# Designing a minibinder against endopeptidase La

The target is endopeptidase La from Bacteroidota, possibly a single domain of it.

Target sequence: MRKCVLAKVSGREFPREVLPEHLRGLLGVEPVSRDKYGTDGIAGVVTGLAWTAAGGEILFIEAVLTPGKGEQLSLTGNLGDVMKESAAIARRYVQAHAADFGIDAQLMKERDIHIHVPEGAIPKDGPSAGITMTTAIVSALTGRPVREHVAMTGEMTLRGKVLPVGGIKEKILAAKRAGVKEIIMSADNRKNIEEIKAEYVDGLKFHFVTSVHEVTDIALA

Starting binder: SEELLRELRELLEELRKLKYNMMQRMNRRLYKLRIKVLKALEEGNGEEFEIYEERYERLYEKAFRFFKKTDRIEEIIEEIIEAMEEEERQ

The predicted pose of the binder on its target:
């Protein structure tokens, strides 16, 4: 449960320096209390890699739980049909496989899910955030934060298969600039990494996966 | 020459626009298939789920291979431009 947000919802106020609402709106991410999950990352927040007209970019996708009957998936941000579809796929997959992720099935019946997706240019490589959205949902539902300095890019099917994406060089450069140390991507993107000059991949650890369950096993603390 | 370099930069921008437009068209087709997959899942129709999921995966693979090729073309043009710019500095 997000301590700062919950306290605010219950009518208790925090000092401005602890809860900069202007920055939350600007960043498009609801804050999550770090003291509930330690100093390593925030549950429900996942770093993705996108490829846009401006090049490679970091994006932060946040999934938060709200009281409800488990039927609502809401999204905010600059959302084309592709992003809305990716979120729906992720929600359905997690629902169908909740036990495999360690998720309490009763919790899913009592909570709706809200996903914030950053506003911005539409990615060139289409639905490249499917595993990112799925990991965010699993992280929020389990309370397990994403490991520090981990980013990911990849699309997933309703069978949990991780599909390759484009823009690998641009995404790697963005990840390095952002201080990312580990990147999770489709095993089918391995050749793309092997074709990149060593100087661009130096200092990065790559995880090549075929299943979204591998993604959450690697990414979540 | 400066004229050739300018033309290459213009072609690179045109290629990027064409790739973007084609990606949007392919994304719409993929989206329509995904809606059919989700509907089949909700209805418990395993036969339709398998048909549309297979079609989605095949279309996705074709799109990925196409853009991998066009990404390579873009890369070559960029390398030519960089080489020409390096030559002019010397």
């Amino acid at each position: 449960m997000r301590k700062c947000v919950l306290a605010k919802v219950s009518g208790r106020e925090f000092p401005r320096e602890v809860l900069p609402e202007h920055l939350r709106g600007l960043l498009g991410v609801e804050p999550v209390s770090r003291d509930k999950y330690g100093t390593d990352g925030i549950a429900g927040v996942v770093t993705g890699l996108a490829w846009t007209a401006a090049g490679g970019e970091i994006l932060f996708i946040e999934a938060v739980l709200t009281p409800g009957k488990g039927e609502q998936l809401s999204l905010t941000g600059n959302l084309g049909d592709v992003m809305k579809e990716s979120a729906a796929i992720a929600r359905r997959y997690v629902q169908a496989h909740a036990a495999d992720f360690g998720i309490d099935a009763q919790l899913m019946k009592e909570r709706d899910i809200h996903i914030h997706v950053p506003e911005g240019a539409i990615p060139k490589d289409g639905p490249s955030a499917g595993i990112t959205m799925t990991t965010a949902i699993v992280s929020a539902l389990t309370g397990r934060p994403v490991r520090e300095h981990v980013a990911m890019t990849g699309e997933m099917t309703l069978r949990g298969k991780v599909l390759p994406v484009g823009g690998i060089k641009e995404k790697i450069l963005a990840a390095k600039r952002a201080g990312v140390k580990e990147i999770i991507m489709s095993a089918d993107n391995r050749k793309n990494i092997e074709e990149i000059k060593a100087e661009y991949v130096d200092g990065l650890k790559f995880h090549f996966v075929t299943s979204v369950h591998e993604v959450t096993d690697i990414a979540l603390a | 020459s400066e004229e050739l370099l300018r033309e290459l930069r213009e072609l690179l921008e045109e290629l990027r626009k064409l790739k973007y437009n084609m990606m949007q068209r392919m994304n719409r087709r993929l989206y329509k298939l995904r809606i059919k997959v989700l509907k089949a899942l909700e209805e418990g129709n395993g036969e339709e789920f398998e048909i549309y999921e297979e079609r989605y995966e095949r279309l996705y693979e074709k799109a990925f291979r196409f853009f991998k090729k066009t990404d390579r073309i873009e890369e070559i043009i960029e390398e030519i431009i960089e080489a020409m710019e390096e030559e002019e500095r010397q």

Every structure and binding outcome here is a model's prediction, and none is measured in an assay.

## The binder's two helices

Q: What is the predicted binding consequence of L to Y at position 38?

A: Decline, and a steep one. On the binder's first helix, L38 packs against target I89, while the mutant cannot be placed reliably on the target. Tyrosine may be too bulky or polar for this spot.

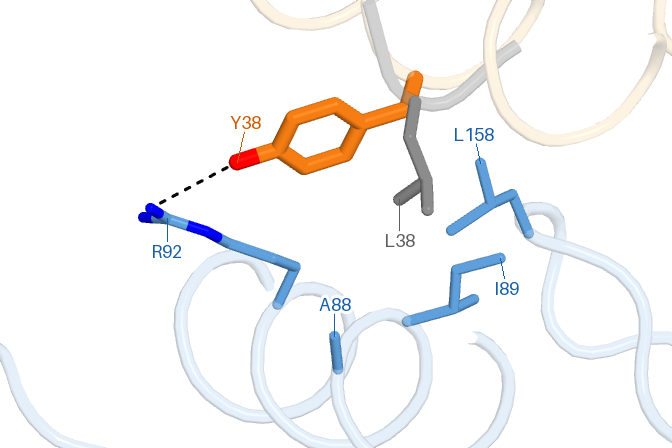
L to Y at position 38 near target A88, I89, R92 and L158, with the old side chain gray, the new one orange and target residues blue. Only one of the repeated predictions is pictured each time, with dashes for its possible hydrogen bonds; some don't hold up in repeat predictions, and the text doesn't count them.

Q: Do E to W at position 42, E to Y at 57 and F to M at 64 reduce affinity?

A: Yes, predicted affinity falls sharply. In the parent sequence, E42 and E57 form salt bridges with target R92 and K161, and F64 rests on target P164 and V165. The mutant has no dependable docking position. Removing the acids may be costly, but the substitutions cannot be judged separately.

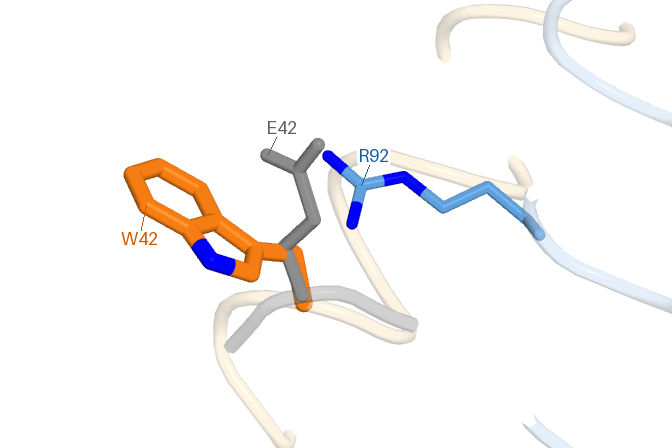
E to W at position 42 beside target R92, with the mutant laid onto the earlier design's pose.

Q: With N to Q at position 27, F to G at 64 and E to Q at 75, does the binder hold on more tightly?

A: Seemingly not; its modelled grip loosens greatly, and its placement becomes uncertain. N27 only grazes target V82, G126 and P127, and E75 has no lasting partner. Glycine is a plausible culprit, since it removes the ring lying on target P164 and tends to destabilize helices.

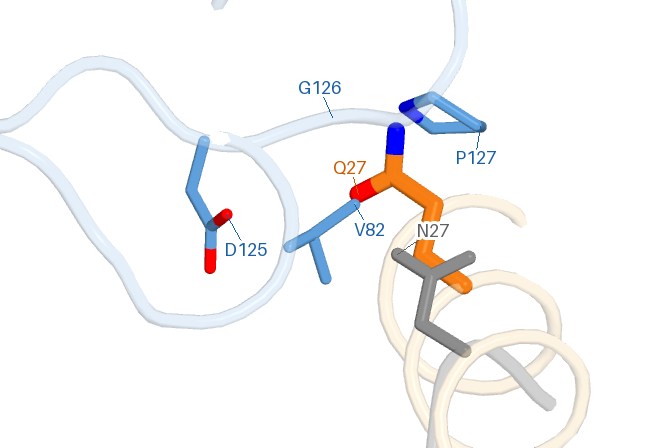
N to Q at position 27 near target V82, D125, G126 and P127.

## Around target R92, R159 and E85

Q: Should L to F at position 41, together with E to D at 50, be avoided?

A: No, the pair boosts predicted binding and becomes the parent sequence. F41 keeps leucine's packing on target R92 and L158, and D50 keeps the salt bridge to target R159, which binder F49 now also touches. A broader ring and a shorter acid may fit more snugly, though either could be responsible.

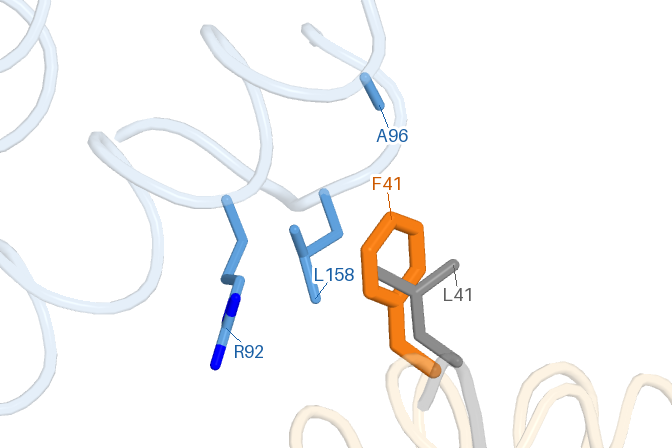
L to F at position 41 with target R92, A96 and L158.

Q: Does E to D at position 54 make a stronger or weaker binder than the parent sequence?

A: Stronger, by prediction, so it is carried forward. On the second helix, E54 has no stable partner, whereas D54 forms a salt bridge with target R159, as binder E57 now does too. The shorter side chain apparently holds the same charge in a more useful place.

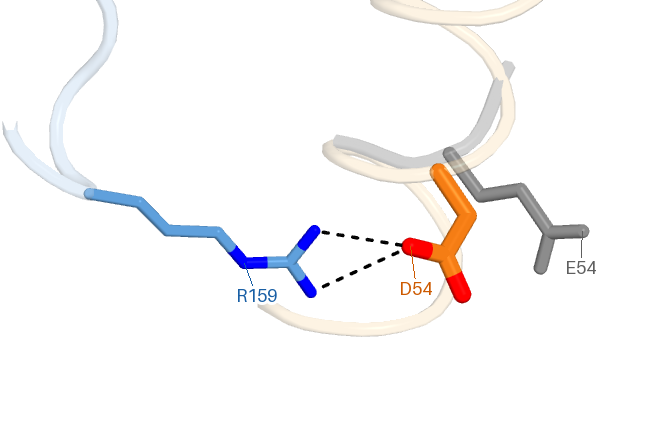
E to D at position 54 beside target R159.

Q: What verdict describes the computed effect on binding of I to R at position 35?

A: Improvement, and R35 joins the parent sequence. Both side chains merely brush target E85, although binder V37 now packs on target L158, and binder F41 on target A96. Arginine might suit the acidic surroundings, but the local contacts do not explain the gain.

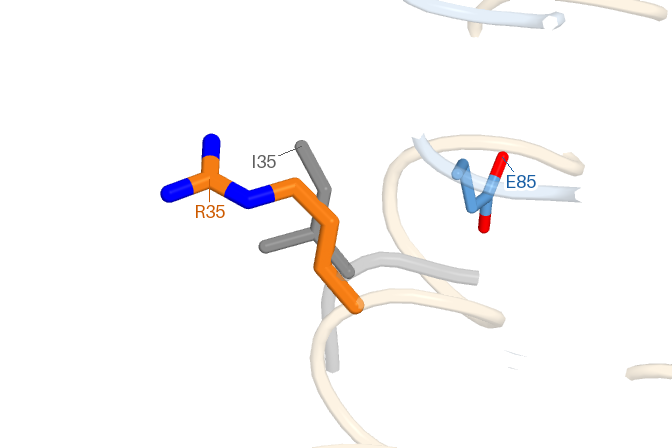
I to R at position 35 near target E85.

## Target I89, the T157 to K161 stretch and the periphery

Q: Do M to D at position 23, R to Y at 34 and K to Q at 68 lower affinity?

A: Yes, computed affinity drops a long way. Y34 still packs on target E85 and I89, but lacks arginine's salt bridge to target E155 and hydrogen bond to the M156 backbone. D23 loses methionine's contact with target D125, perhaps through charge repulsion, and binder L38 leaves target I89. Position 68 only skims target N192 either way. The blame may be shared.

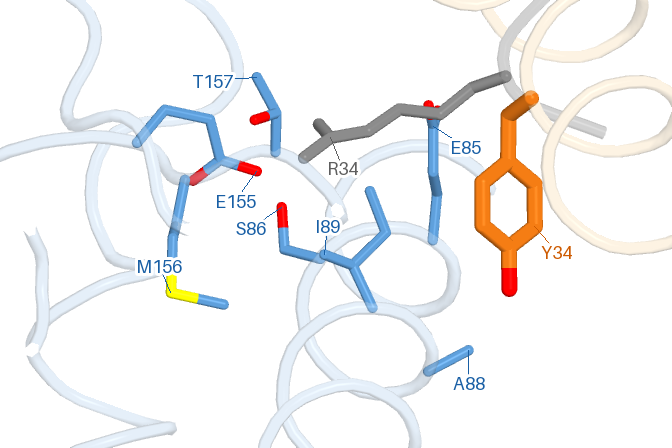
R to Y at position 34 among target E85, S86, I89, E155 and M156.

Q: Does the mutant with E to L at position 53 and E to Q at 57 grip more tightly?

A: Apparently not; the predicted hold is far looser, with no trustworthy bound arrangement. In the parent sequence, E53 hydrogen-bonds to target T157 and leans on R159, while E57 pairs with target R159 and K161. Neutralizing both probably leaves this basic patch poorly matched.

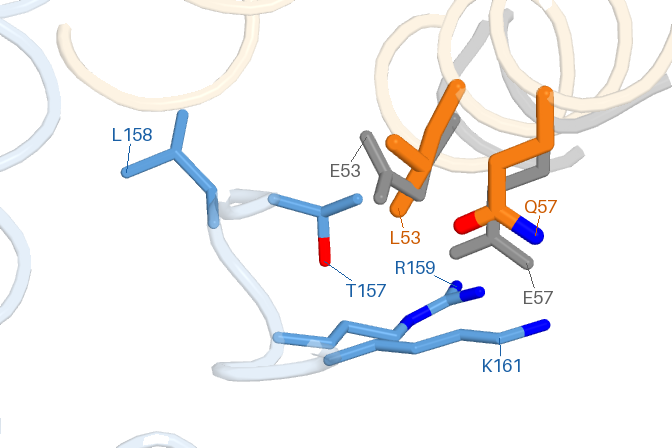
E to L at position 53 and E to Q at 57, facing target T157, L158, R159 and K161.

Q: Is E to D at position 82 one to avoid?

A: Not necessarily; it is predicted to be neutral, and the parent sequence stands. Neither acid engages the target consistently from this late part of the second helix. Binder V37 loses touch with target L158 at no evident cost.

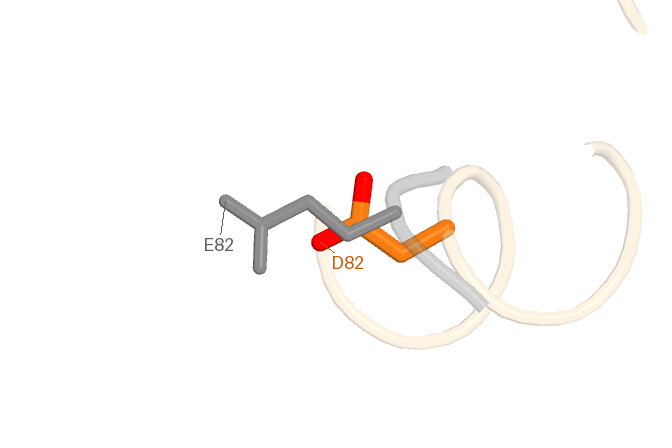
E to D at position 82, with no target residue close enough to draw.

Q: Is the mutant with E to L at position 57 stronger or weaker than the parent sequence?

A: Weaker, in the prediction. Leucine trades the salt bridges to target R159 and K161 for packing on target L163. Binder R34, V37 and F41 also lose packing on target E85, L158 and A96, respectively, so the cost may extend beyond the missing charge.

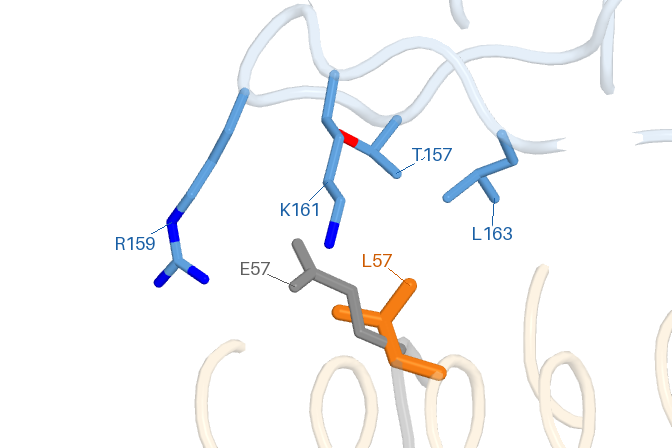
E to L at position 57 near target T157, R159, K161 and L163.

Q: How do L to P at position 38 and E to D at 53 affect modelled binding?

A: Decline, by a wide margin. L38 packs on target I89 and R92, but proline hardly reaches R92 and probably distorts the helix. D53 swaps a hydrogen bond to target T157 for one to the L158 backbone and forms a salt bridge with R159. The whole binder shifts, and its F41 and E57 lose their links to target A96 and R159.

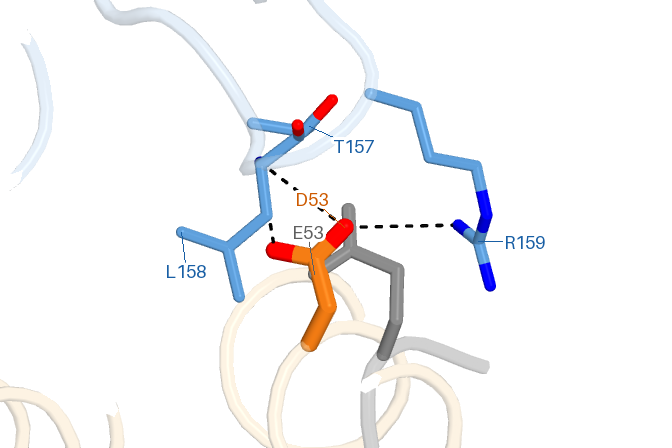
E to D at position 53 beside target T157, L158 and R159.

Q: Does R to K at position 35 reduce affinity?

A: No, predicted affinity seems steady, and the parent sequence keeps R35. Lysine retains the positive charge and the glancing contact with target E85, while binder M23 gains packing on target K124. Either basic residue appears to serve.

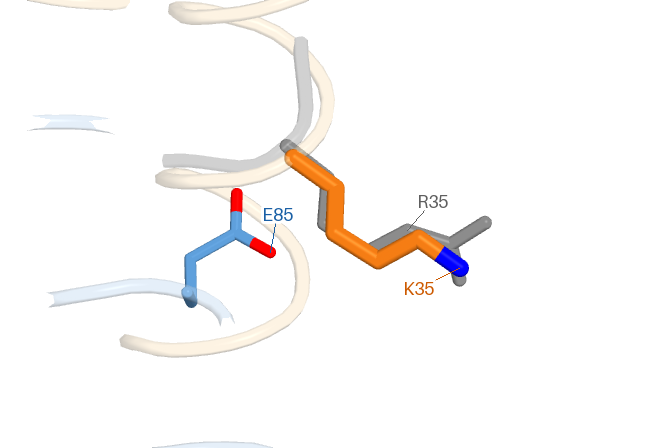
R to K at position 35 near target E85.

## From target W51 across E155 to K197

Q: Do M to N at position 23, Y to H at 60 and K to R at 68 tighten the binder's hold?

A: Seemingly yes; predicted binding improves, and this becomes the parent sequence. H60 preserves tyrosine's packing on target L163 and P164 and its bond to the P164 backbone, and adds a hydrogen bond to target E155. R68 packs on target K191 and forms a salt bridge with E195, where lysine only skimmed N192. Position 23 trades target D125 for W51, which binder Y20 also meets.

The new contacts may outweigh the hydrogen bonds that binder R34 and E53 lose to target M156 and T157, and binder R16's approach to the like-charged target K169. No single substitution can be credited.

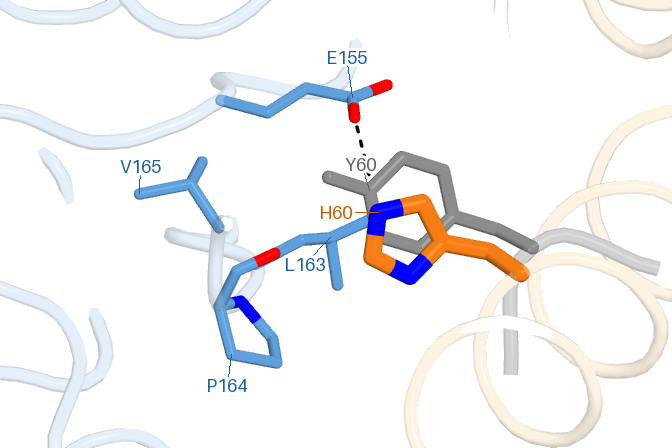
Y to H at position 60 with target E155, L163, P164 and V165.

Q: Should Y to E at position 31, combined with E to K at 57, be avoided?

A: Yes, predicted binding drops heavily. Y31 lies across target D81, V82 and E85; glutamate keeps the D81 and V82 contacts but brings negative charge close to E85. K57 loses the salt bridges to target R159 and K161, and binder D54 also releases R159. Charge repulsion plausibly hurts at both sites, despite a new salt bridge from binder R35 to target E85.

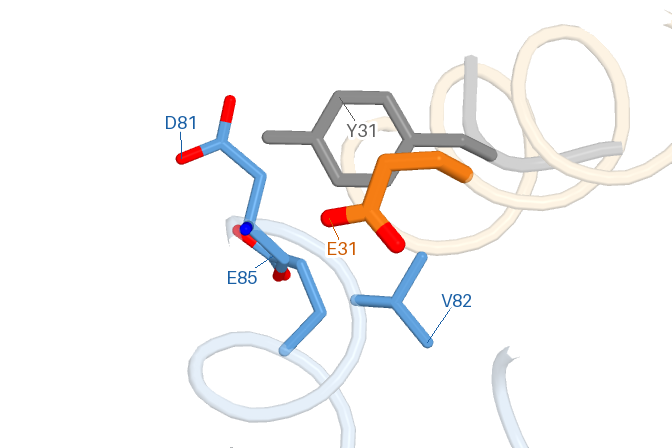
Y to E at position 31 beside target D81, V82 and E85.

Q: With F to M at position 41 and F to Y at 64, is the binder stronger or weaker?

A: Much weaker than the parent sequence, as modelled. M41 still packs on target R92 and L158 but misses A96, and binder Y20 leaves target W51. Y64 stays on target P164 and adds hydrogen bonds to N189 and N192. Extra hydrogen bonds need not help, since polar groups give up water to make them, though which substitution hurts is unresolved.

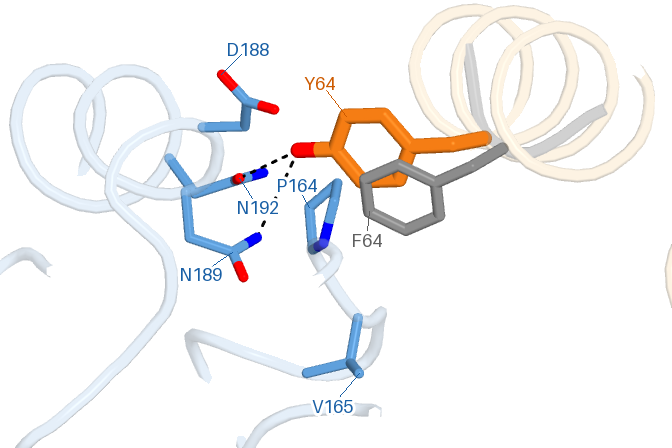
F to Y at position 64 near target P164, N189 and N192, with the old binder laid onto the new pose.

Q: What is the predicted binding consequence of E to L at position 57 in the current parent sequence?

A: None, so E57 stays. Leucine again exchanges the salt bridges to target R159 and K161 for packing on L163, and binder E53 and D54 also let go of R159. Yet the earlier penalty is absent. Perhaps the contacts since gained by binder H60 and R68 make this acid more dispensable.

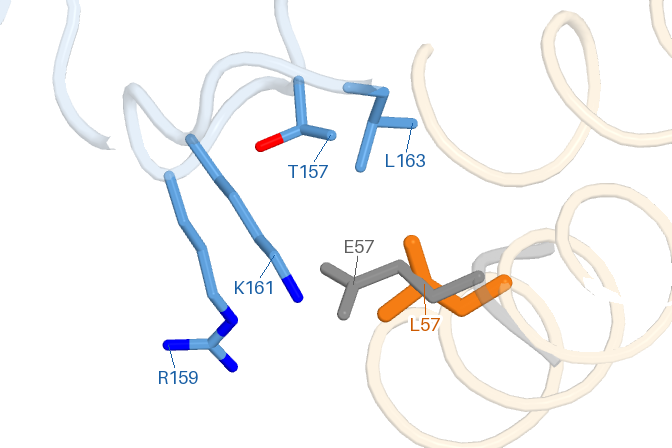
E to L at position 57 among target T157, R159, K161 and L163.

Q: Do R to F at position 34, F to W at 41 and Y to L at 56 reduce affinity?

A: Yes, predicted affinity plunges. R34 now forms a salt bridge with target E85 and hydrogen bonds with S86 and the V82 backbone, whereas phenylalanine can only pack. W41 keeps target L158 but loses R92 and A96. L56 lacks tyrosine's hydrogen bond to target E155, and binder H60 loses its own. Thinning this polar network probably contributes.

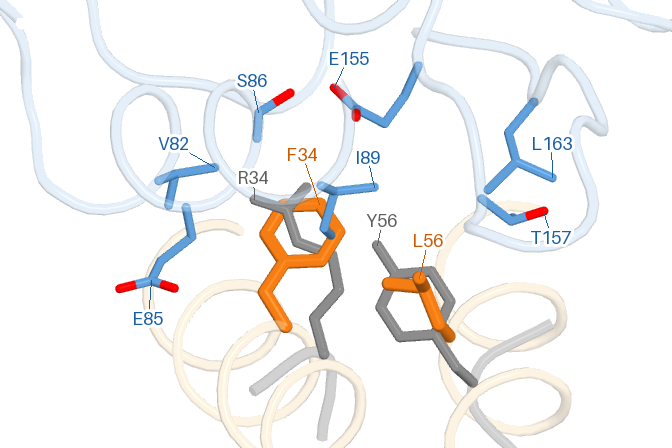
R to F at position 34 and Y to L at 56, near target V82, E85, S86, I89 and E155.

Q: Does the mutant with K to A at position 19 and E to D at 82 hold on more tightly?

A: Seemingly not; its predicted grip stays similar, and the parent sequence is retained. Position 19 only grazes target W51 either way, and both acids at 82 form a salt bridge with target K197. A new bridge from binder E75 to target K169 brings no clear gain.

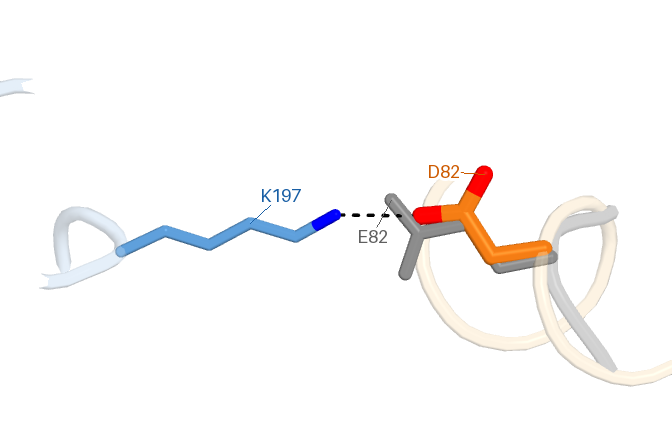
E to D at position 82 beside target K197.

## The whole interface

The best design carries N23, R35, F41, D50, D54, H60 and R68. It is predicted to bind far better than the start, with a confidently modelled interface.

Final binder: SEELLRELRELLEELRKLKYNMNQRMNRRLYKLRRKVLKAFEEGNGEEFDIYEDRYERLHEKAFRFFRKTDRIEEIIEEIIEAMEEEERQ

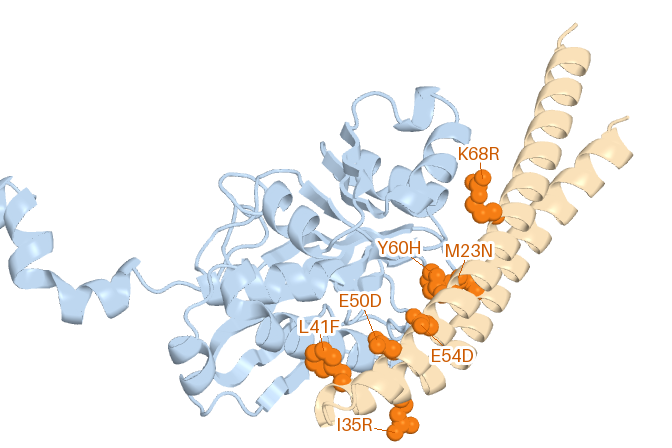
The final complex, with the target pale blue, the binder pale orange and side chains that differ from the start as orange spheres.

On the binder's first helix, the predictions favor leucine at 38 and phenylalanine at 41 against the target surface around R92 and L158, with E42 pairing with R92. Near target E85, they favor Y31, the hydrogen-bonding R34 and either arginine or lysine at 35.

On the second helix, they favor acids at 50, 53, 54 and 57 facing target R159 and K161, notably aspartate at 54, although the need for E57 depends on the surrounding sequence. Further along, the preferred set is binder Y56 and H60 bonding to target E155, F64 on target P164, and R68 reaching target E195. Binder positions 19 and 82 tolerate the conservative or small replacements tried.

The predictions disfavor tyrosine at 38. With less certainty, because these substitutions come in combinations, they also argue against proline or glycine at helical contact sites, aromatics in place of R34, other side chains for F41 or F64, and charges that match their target neighbors at 31 and 57.